# Reading a nanobody interface with the Death-on-curing protein

The starting design is a 121-residue nanobody that lies across a stretch of helices and loop on its target, the bacterial Death-on-curing protein. The structures here are computed rather than measured, and the effect of each change is inferred from how a model rates the predicted interface.

Target sequence: MKKRPKVPEFLGIEEILQIHQDHLARDGGSPGIRDLELLQSAVVMPMAQFGGEYLHRDLFEMAAAYLFHIVQNHPFGDANKRTGAAAADIFLTLNGIDLRTEEKTFESIVLSVAEGKTDKSKLTQFLRESSQK

Starting nanobody: QVQLVETGGGSVQAGDSLTLSCAASERILSLSIMGWYRQVPGKEREPVAALLVVDGFTNYADSVEGRFTISRDNAKNTMYLRMSSLKPEDTAVYYCAAIQYPGVDEYITYWGQGTQVTVSS

Here is the predicted structure of the unmutated complex.
Amino acid sequence: MKKRPKVPEFLGIEEILQIHQDHLARDGGSPGIRDLELLQSAVVMPMAQFGGEYLHRDLFEMAAAYLFHIVQNHPFGDANKRTGAAAADIFLTLNGIDLRTEEKTFESIVLSVAEGKTDKSKLTQFLRESSQK
Amino acid sequence: QVQLVETGGGSVQAGDSLTLSCAASERILSLSIMGWYRQVPGKEREPVAALLVVDGFTNYADSVEGRFTISRDNAKNTMYLRMSSLKPEDTAVYYCAAIQYPGVDEYITYWGQGTQVTVSS
């Protein structure tokens, strides 16, 4: 008998906007959405389904999808890297997974994603290896 | 409206390879999933392989992983399913599908008409 996985707690557009606003309030930067369609794309990717199954098969792939697509799509005027990183971390936390990595290490891989040097598969592996529980 | 046309089906022997093609009548939007389903008479369609158009991310059913490869040629607006090490259990009608997301809570699915694959022992 095949056991279906529990439905993940996803971050929607409202949650991503709040995360972005929080980073602007803390660290400054230009407010606003540069491209709404690219923001909507980044929000849809982690929850997209084919044949009634999630395309991203586990929580780490889904978290990587948030980070990767927010950073690569650059939907905000500023704070895209910080928003993408926070989205992945918060998503894992909502789903009972604790990301344990040094801050500078995590920042380095996020920058590598932004520069096109780390693909989504490598990012997924990093998140999996850096997570507890 | 997007129209999908499958080609490449046929009859082969167990262990053979076969490549299916799916040509789309229009360029598929980047926020789309393309993929293959298959259906055995008397059973429901089951997903086989999927590809996320924006970045090429792929997913496979457990029963075909390692044997089948989905790919896409953006210039030709065509998706492929390369099937290797075919088994009699792979016998089915194979359907190409495209799923588009015009909004966060909405999706539209386009289907091809299907192509028969028959694998003999």
């Amino acid at each position: 008998m095949k056991k279906r996985p529990k439905v993940p707690e996803f971050l929607g557009i409202e949650e991503i906007l709040q995360i972005h606003q929080d980073h602007l309030a803390r660290d400054g930067g230009s407010p606003g959405i540069r491209d709404l369609e690219l923001l909507q794309s980044a929000v849809v990717m982690p929850m997209a389904q084919f044949g009634g199954e999630y395309l991203h098969r586990d929580l780490f792939e889904m978290a990587a999808a948030y980070l990767f697509h927010i950073v690569q799509n650059h939907p905000f005027g500023d704070a895209n890297k910080r928003t993408g990183a926070a989205a992945a971390d918060i998503f894992l936390t909502l789903n009972g997974i604790d990301l344990r990595t040094e801050e500078k290490t995590f920042e380095s891989i996020v920058l590598s994603v932004a520069e096109g040097k780390t693909d989504k598969s490598k990012l997924t592996q990093f998140l999996r290896e850096s997570s507890q529980k | 409206q997007v129209q999908l046309v499958e080609t490449g089906g046929g009859s082969v022997q167990a262990g053979d390879s076969l490549t299916l093609s799916c040509a789309a009548s229009e360029r598929i939007l980047s926020l789309s999933i393309m993929g293959w389903y298959r259906q055995v008479p008397g059973k429901e369609r089951e997903p086989v392989a999927a590809l996320l158009v924006v970045d090429g991310f792929t997913n496979y059913a457990d029963s075909v992983e390692g044997r089948f490869t989905i790919s896409r040629d953006n210039a030709k607006n065509t998706m492929y399913l390369r099937m290797s090490s075919l088994k009699p259990e792979d016998t089915a009608v194979y359907y190409c599908a495209a799923i588009q997301y015009p909004g966060v809570d909405e999706y539209i699915t386009y289907w091809g008409q299907g192509t028969q694959v028959t694998v003999s022992s």

Residues are numbered sequentially along each chain, not by an antibody scheme.

The target's loop residue F50 is surrounded by the binder's I33, Y37, P47, A50 and I99. Binder L31 rests against the target's helical S41 and M45, while Y101 and V104 of CDR3 meet target V44. CDR2 reaches the target's L55, H56, H69 and K120, and binder N59, Y60 and D62 engage target R57. Each mutant is compared with the parent sequence, meaning the best design so far.

## The CDR2 aspartate

What happens when D55, in the binder's CDR2, becomes a tyrosine? D55Y is predicted to destabilize the complex severely. In the parent sequence, the aspartate lies against target H69 and forms a salt bridge with target K120. Tyrosine removes the charge and adds a large ring, and either could be responsible. The model cannot place this mutant reliably, so its new contacts are unknown.

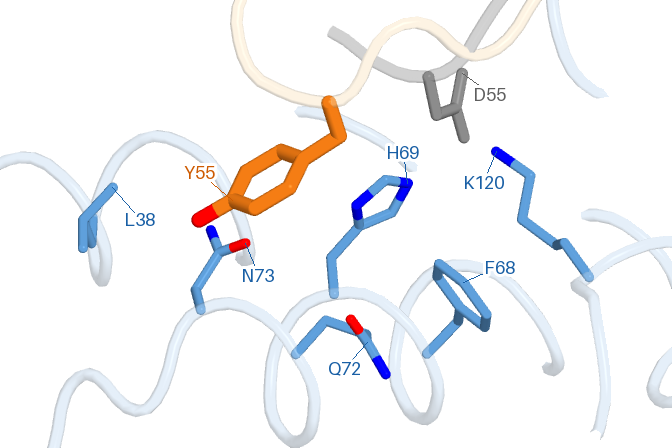
D55Y near target F68, H69 and K120, with the old side chain in gray, the new one in orange and the target's residues in blue. Only one of the repeated predictions is pictured each time, with dashes for its possible hydrogen bonds; the text counts only contacts that most of the models share.

How does asparagine fare at the same position, in D55N? Predicted affinity is lower, though the drop is smaller than with tyrosine. Again, no dependable binding arrangement emerges. Asparagine is nearly the shape of aspartate but is neutral, so it cannot form a salt bridge with target K120. The two mutants together suggest that the negative charge matters, and that extra bulk may add a further cost.

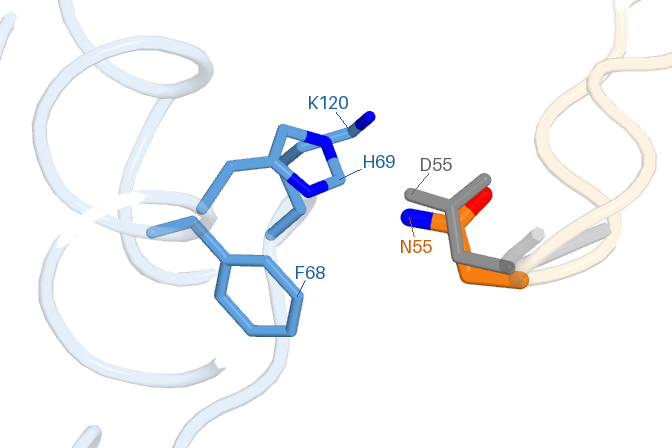
D55N, laid onto the earlier design's pose, with target F68, H69 and K120.

## Around the target's F50

What does glutamine do in place of I33, in the binder's CDR1? By the model, I33Q is far less likely to bind. The isoleucine touches target A48, F50 and L55, all nonpolar, and the mutant has no trustworthy placement. A likely reason is that glutamine brings an amide to a greasy patch, where it would shed water and find few hydrogen-bond partners in return.

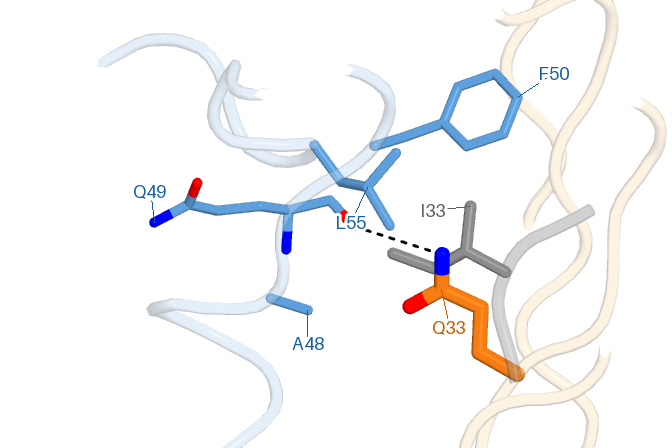
I33Q with target A48, Q49, F50 and L55.

And if the binder's A50, in CDR2, grows into an isoleucine? The predicted effect of A50I is strongly negative. Alanine's single methyl group already reaches target F50, and with isoleucine the model settles on no clear arrangement. Both side chains are nonpolar, so size is the probable difficulty: three more carbons may take up room that the target's ring needs.

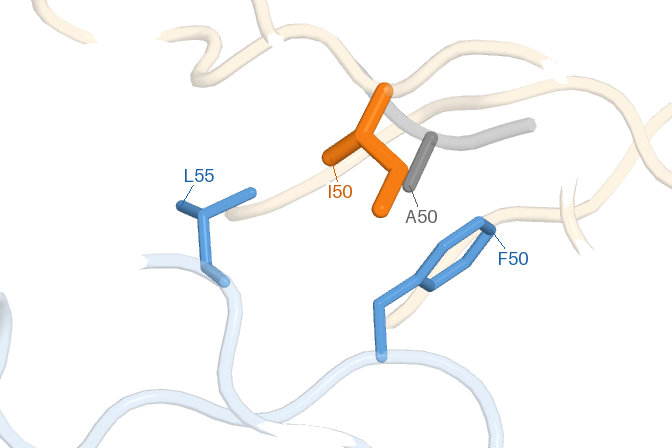
A50I with target F50 and L55.

What comes of pairing a serine at CDR1 position 35 with the asparagine at 55? G35S/D55N has much lower predicted affinity. In the parent sequence, binder G35 only grazes target F50, while D55 pairs with target K120. The mutant's position on the target is too uncertain to read. Since D55N alone costs less, the serine probably adds a penalty, although it is not tested by itself.

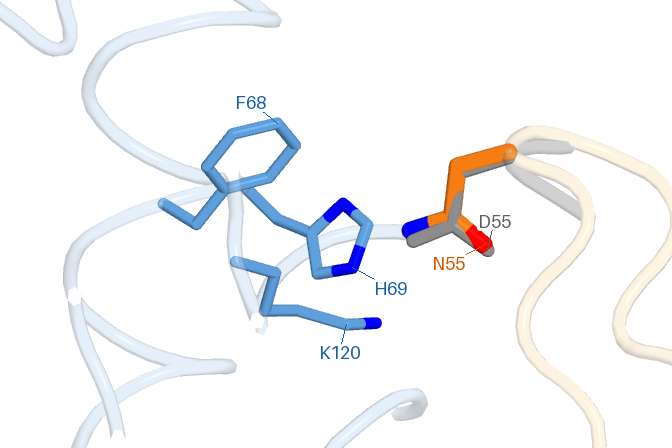
The D55N change of G35S/D55N, laid onto the earlier design's pose, with target F68, H69 and K120.

How does the model respond to I33F/A97I, which enlarges one nonpolar residue in CDR1 and another in CDR3? It predicts a greatly destabilized complex. Binder I33 originally meets target A48, F50 and L55, and A97 sits just within reach of that same F50. Neither replacement has contacts that can be trusted. Crowding around the target's ring is plausible, but the loss cannot be assigned to either change alone.

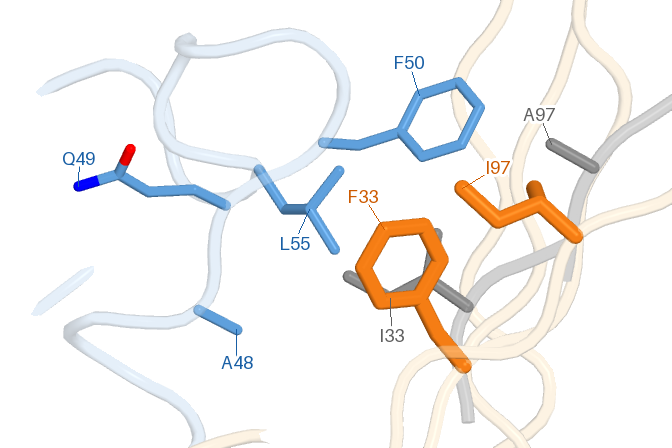
I33F/A97I with target A48, Q49, F50 and L55.

## The aromatic position in CDR2

What follows when the binder's F57 becomes a tryptophan? F57W is predicted to stabilize the complex, and it becomes the parent sequence. Phenylalanine lies against target L55, H56 and K120. Tryptophan keeps these neighbors, extends to target E61 and S121, and forms a hydrogen bond to the backbone of target L55. Elsewhere, binder V54 loses contact with target M45. The gain probably comes from the indole, which offers both a broader surface and an NH donor that phenylalanine lacks.

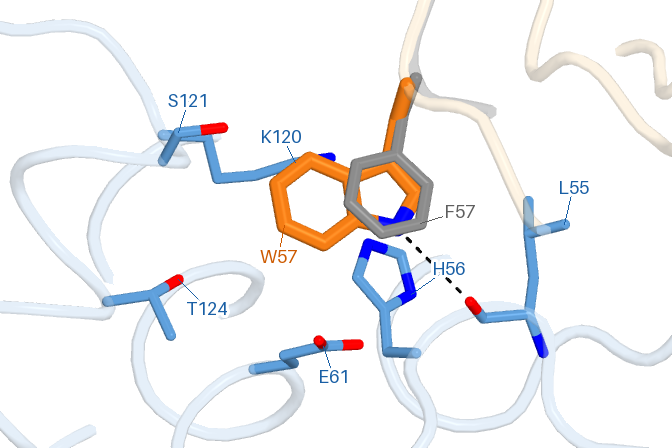
F57W with target L55, H56, E61, K120 and S121.

Where does tyrosine stand relative to that tryptophan? W57Y is less likely to bind, by the model, so W57 stays. Tyrosine still touches target L55, H56 and K120, and it forms a hydrogen bond to target E61. However, it gives up the bond to the target's L55 backbone and the close packing against E61 and S121. Of the three aromatics, tryptophan appears to combine the most useful coverage with the best-placed donor.

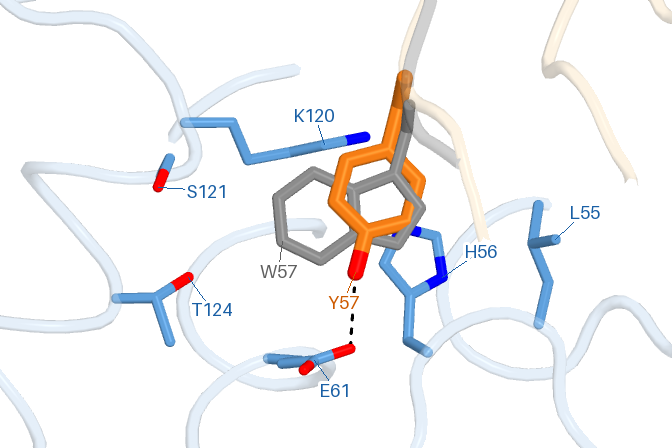
W57Y with target L55, H56, E61, K120 and S121.

## CDR1 and CDR3

What is the effect of threonine at the binder's position 35, with no other change? Predicted affinity falls steeply for G35T. The glycine makes only glancing contact with target F50, and the mutant cannot be docked with any certainty. A light contact can look like an invitation to add atoms, but glycine's lack of a side chain may be what leaves space for the target's ring.

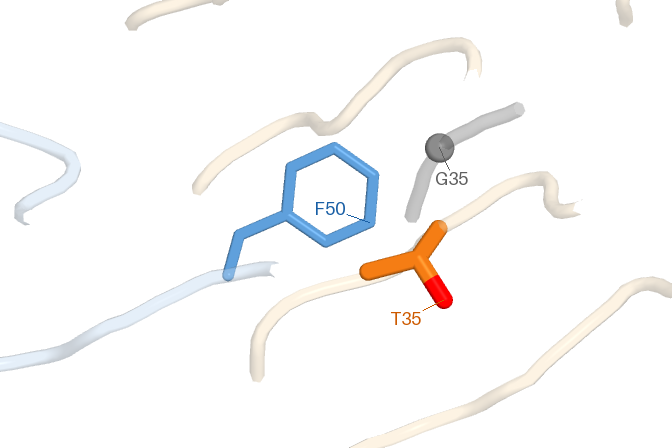
G35T with target F50.

Does lengthening V104 to isoleucine, in the binder's CDR3, make a difference? V104I leaves predicted affinity essentially unchanged and is not carried forward. In the current parent sequence the valine rests against target Q40, and isoleucine does the same. The extra carbon finds no new partner, which fits a tolerant position at the edge of the interface.

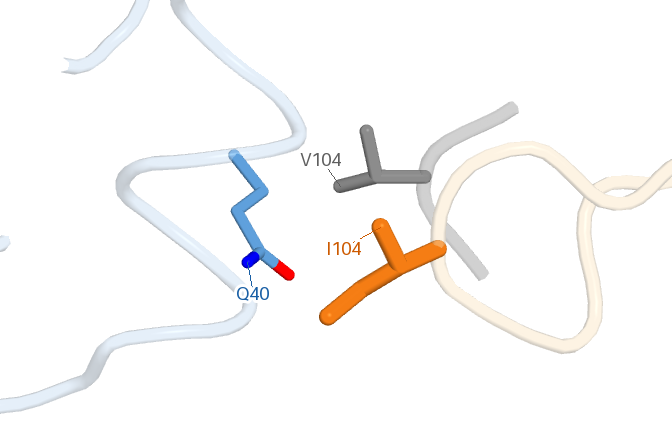
V104I with target Q40.

What about a flexible, nonpolar methionine in place of the binder's G35? The model finds G35M much less likely to bind. It offers no reliable structure to compare with glycine's faint contact with target F50. Methionine often sits well against aromatic rings, so this result suggests that the trouble with serine and threonine goes beyond their polarity.

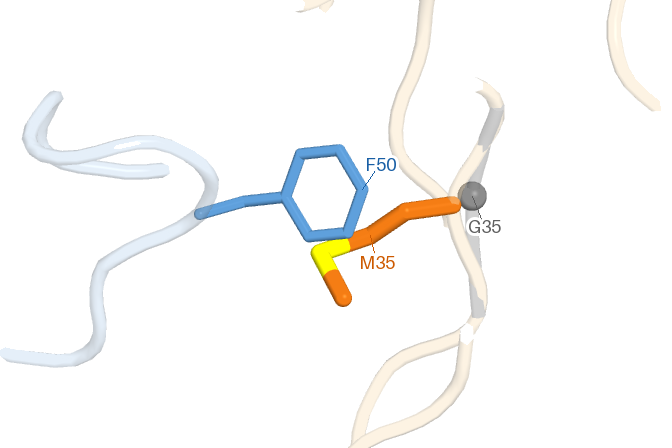
G35M, laid onto the earlier design's pose, with target F50.

What happens if the binder's CDR3 proline, P102, becomes a leucine? The predicted effect is positive, and P102L joins F57W in the parent sequence. Neither proline nor leucine makes a consistent contact with the target. Elsewhere, binder V54 regains target M45, and binder V104 leaves target Q40. These contacts do not explain the gain. Removing proline's backbone constraint may let the loop settle differently, but that is conjecture.

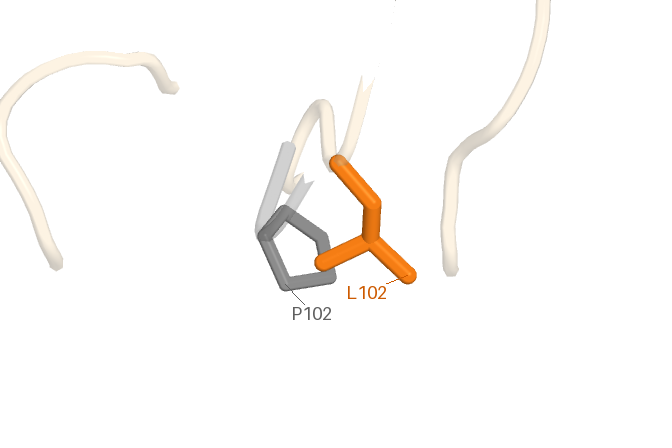
P102L, with no target residue close enough to be drawn.

How is an aromatic ring received at the binder's position 35? G35Y is predicted to destabilize the complex sharply. Where glycine just brushes target F50, tyrosine might in principle stack against it, yet the model finds no convincing way to seat the mutant. Lack of room is again the simplest reading.

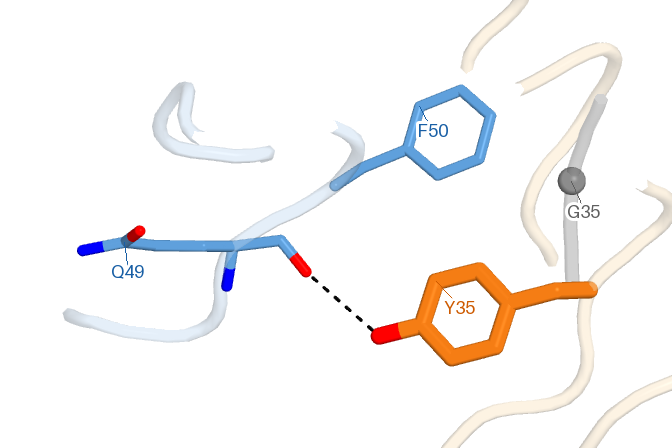
G35Y with target Q49 and F50.

What results from L31N/I33V, which makes one CDR1 residue polar and shortens another? Predicted affinity is higher, and both changes enter the parent sequence. Leucine lies against target S41, V44 and M45, whereas asparagine only skims them. Valine keeps isoleucine's contacts with target F50 and L55 but no longer reaches A48.

Other contacts shift too. The backbone of binder S30 gains a hydrogen bond to target S41, and binder D55, whose contact with target H69 had lapsed, touches it again. Binder N59 loses its packing against target R57, binder D62 loses its salt bridge to that arginine, and binder V104 parts from target V44. A less bulky CDR1 may sit more comfortably along the helix, but neither change is tested alone, so the credit belongs to the pair.

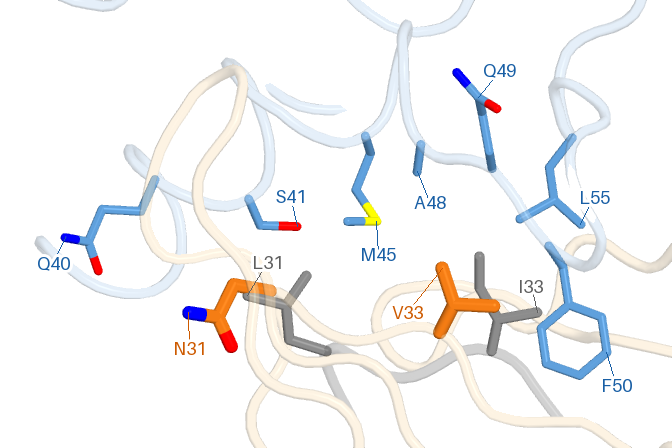
L31N/I33V with target S41, M45, A48, F50 and L55.

With valine now at 33, what does a second valine do at the binder's position 35? G35V has a large negative predicted effect. Here the modelled contacts can be read, and the new valine presses against target F50, which glycine hardly reaches. But binder V33 and Y37 both lose that ring, and Y37 also loses its hydrogen bond to the backbone of target G51.

New contacts from binder V54 to target S41 and from binder Y101 to target M45 evidently do not compensate. A side chain at 35 seems to push the target's loop out of its seat, which would fit every replacement tried there.

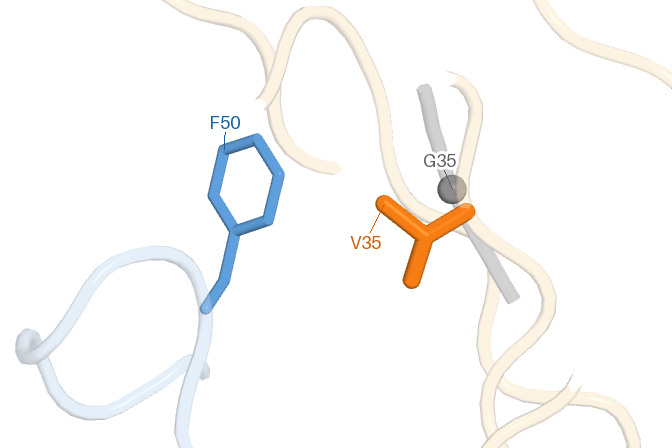
G35V with target F50.

What if S30, in the binder's CDR1, becomes an isoleucine? By the model, S30I is about as likely to bind as the parent sequence, which keeps its serine. S30 touches target E37 and hydrogen-bonds to it, while its backbone bonds to both E37 and S41. Isoleucine trades those bonds for packing against target E37 and L38. Binder N31 also settles against target S41, and binder N59 shifts its packing from target L55 to R57. The polar and nonpolar arrangements appear to be worth about the same.

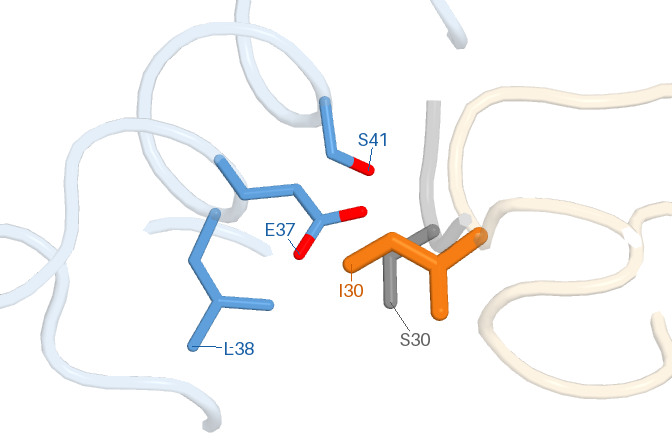
S30I with target E37, L38 and S41.

## What the target asks of a binder

The best design carries L31N/I33V/F57W/P102L. The model places it with confidence and rates it far more likely to bind than the starting nanobody.

Its sequence is: QVQLVETGGGSVQAGDSLTLSCAASERILSNSVMGWYRQVPGKEREPVAALLVVDGWTNYADSVEGRFTISRDNAKNTMYLRMSSLKPEDTAVYYCAAIQYLGVDEYITYWGQGTQVTVSS

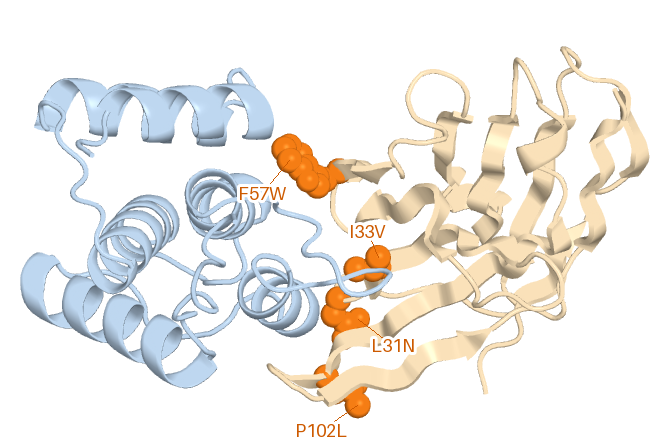
The whole final complex, with the target in pale blue, the binder in pale orange and the side chains that differ from the start as orange spheres.

Above all, the predictions favor a close but uncrowded pocket for target F50, lined by binder V33, Y37, P47, A50, A97 and I99. They favor glycine at binder position 35, alanine at 50 and a modest aliphatic side chain at 33. Binder Y37 and Y101 secure the same target loop through hydrogen bonds to the backbone of G51 and Q49.

In CDR2, the model prefers aspartate at 55, opposite target K120, and tryptophan at 57, where it can bond to the backbone of target L55 and cover H56, E61, K120 and S121. Along the target's helix, binder R27, L29 and S30 gather around E37. Binder position 30 accepts serine or isoleucine, and 104 accepts valine or isoleucine. Asparagine at 31 is supported only alongside V33, and leucine at 102 is favored without any steady contact of its own.

The changes to avoid, by these predictions, are neutralizing binder D55, putting glutamine at 33, and adding bulk around target F50, especially any side chain at binder position 35.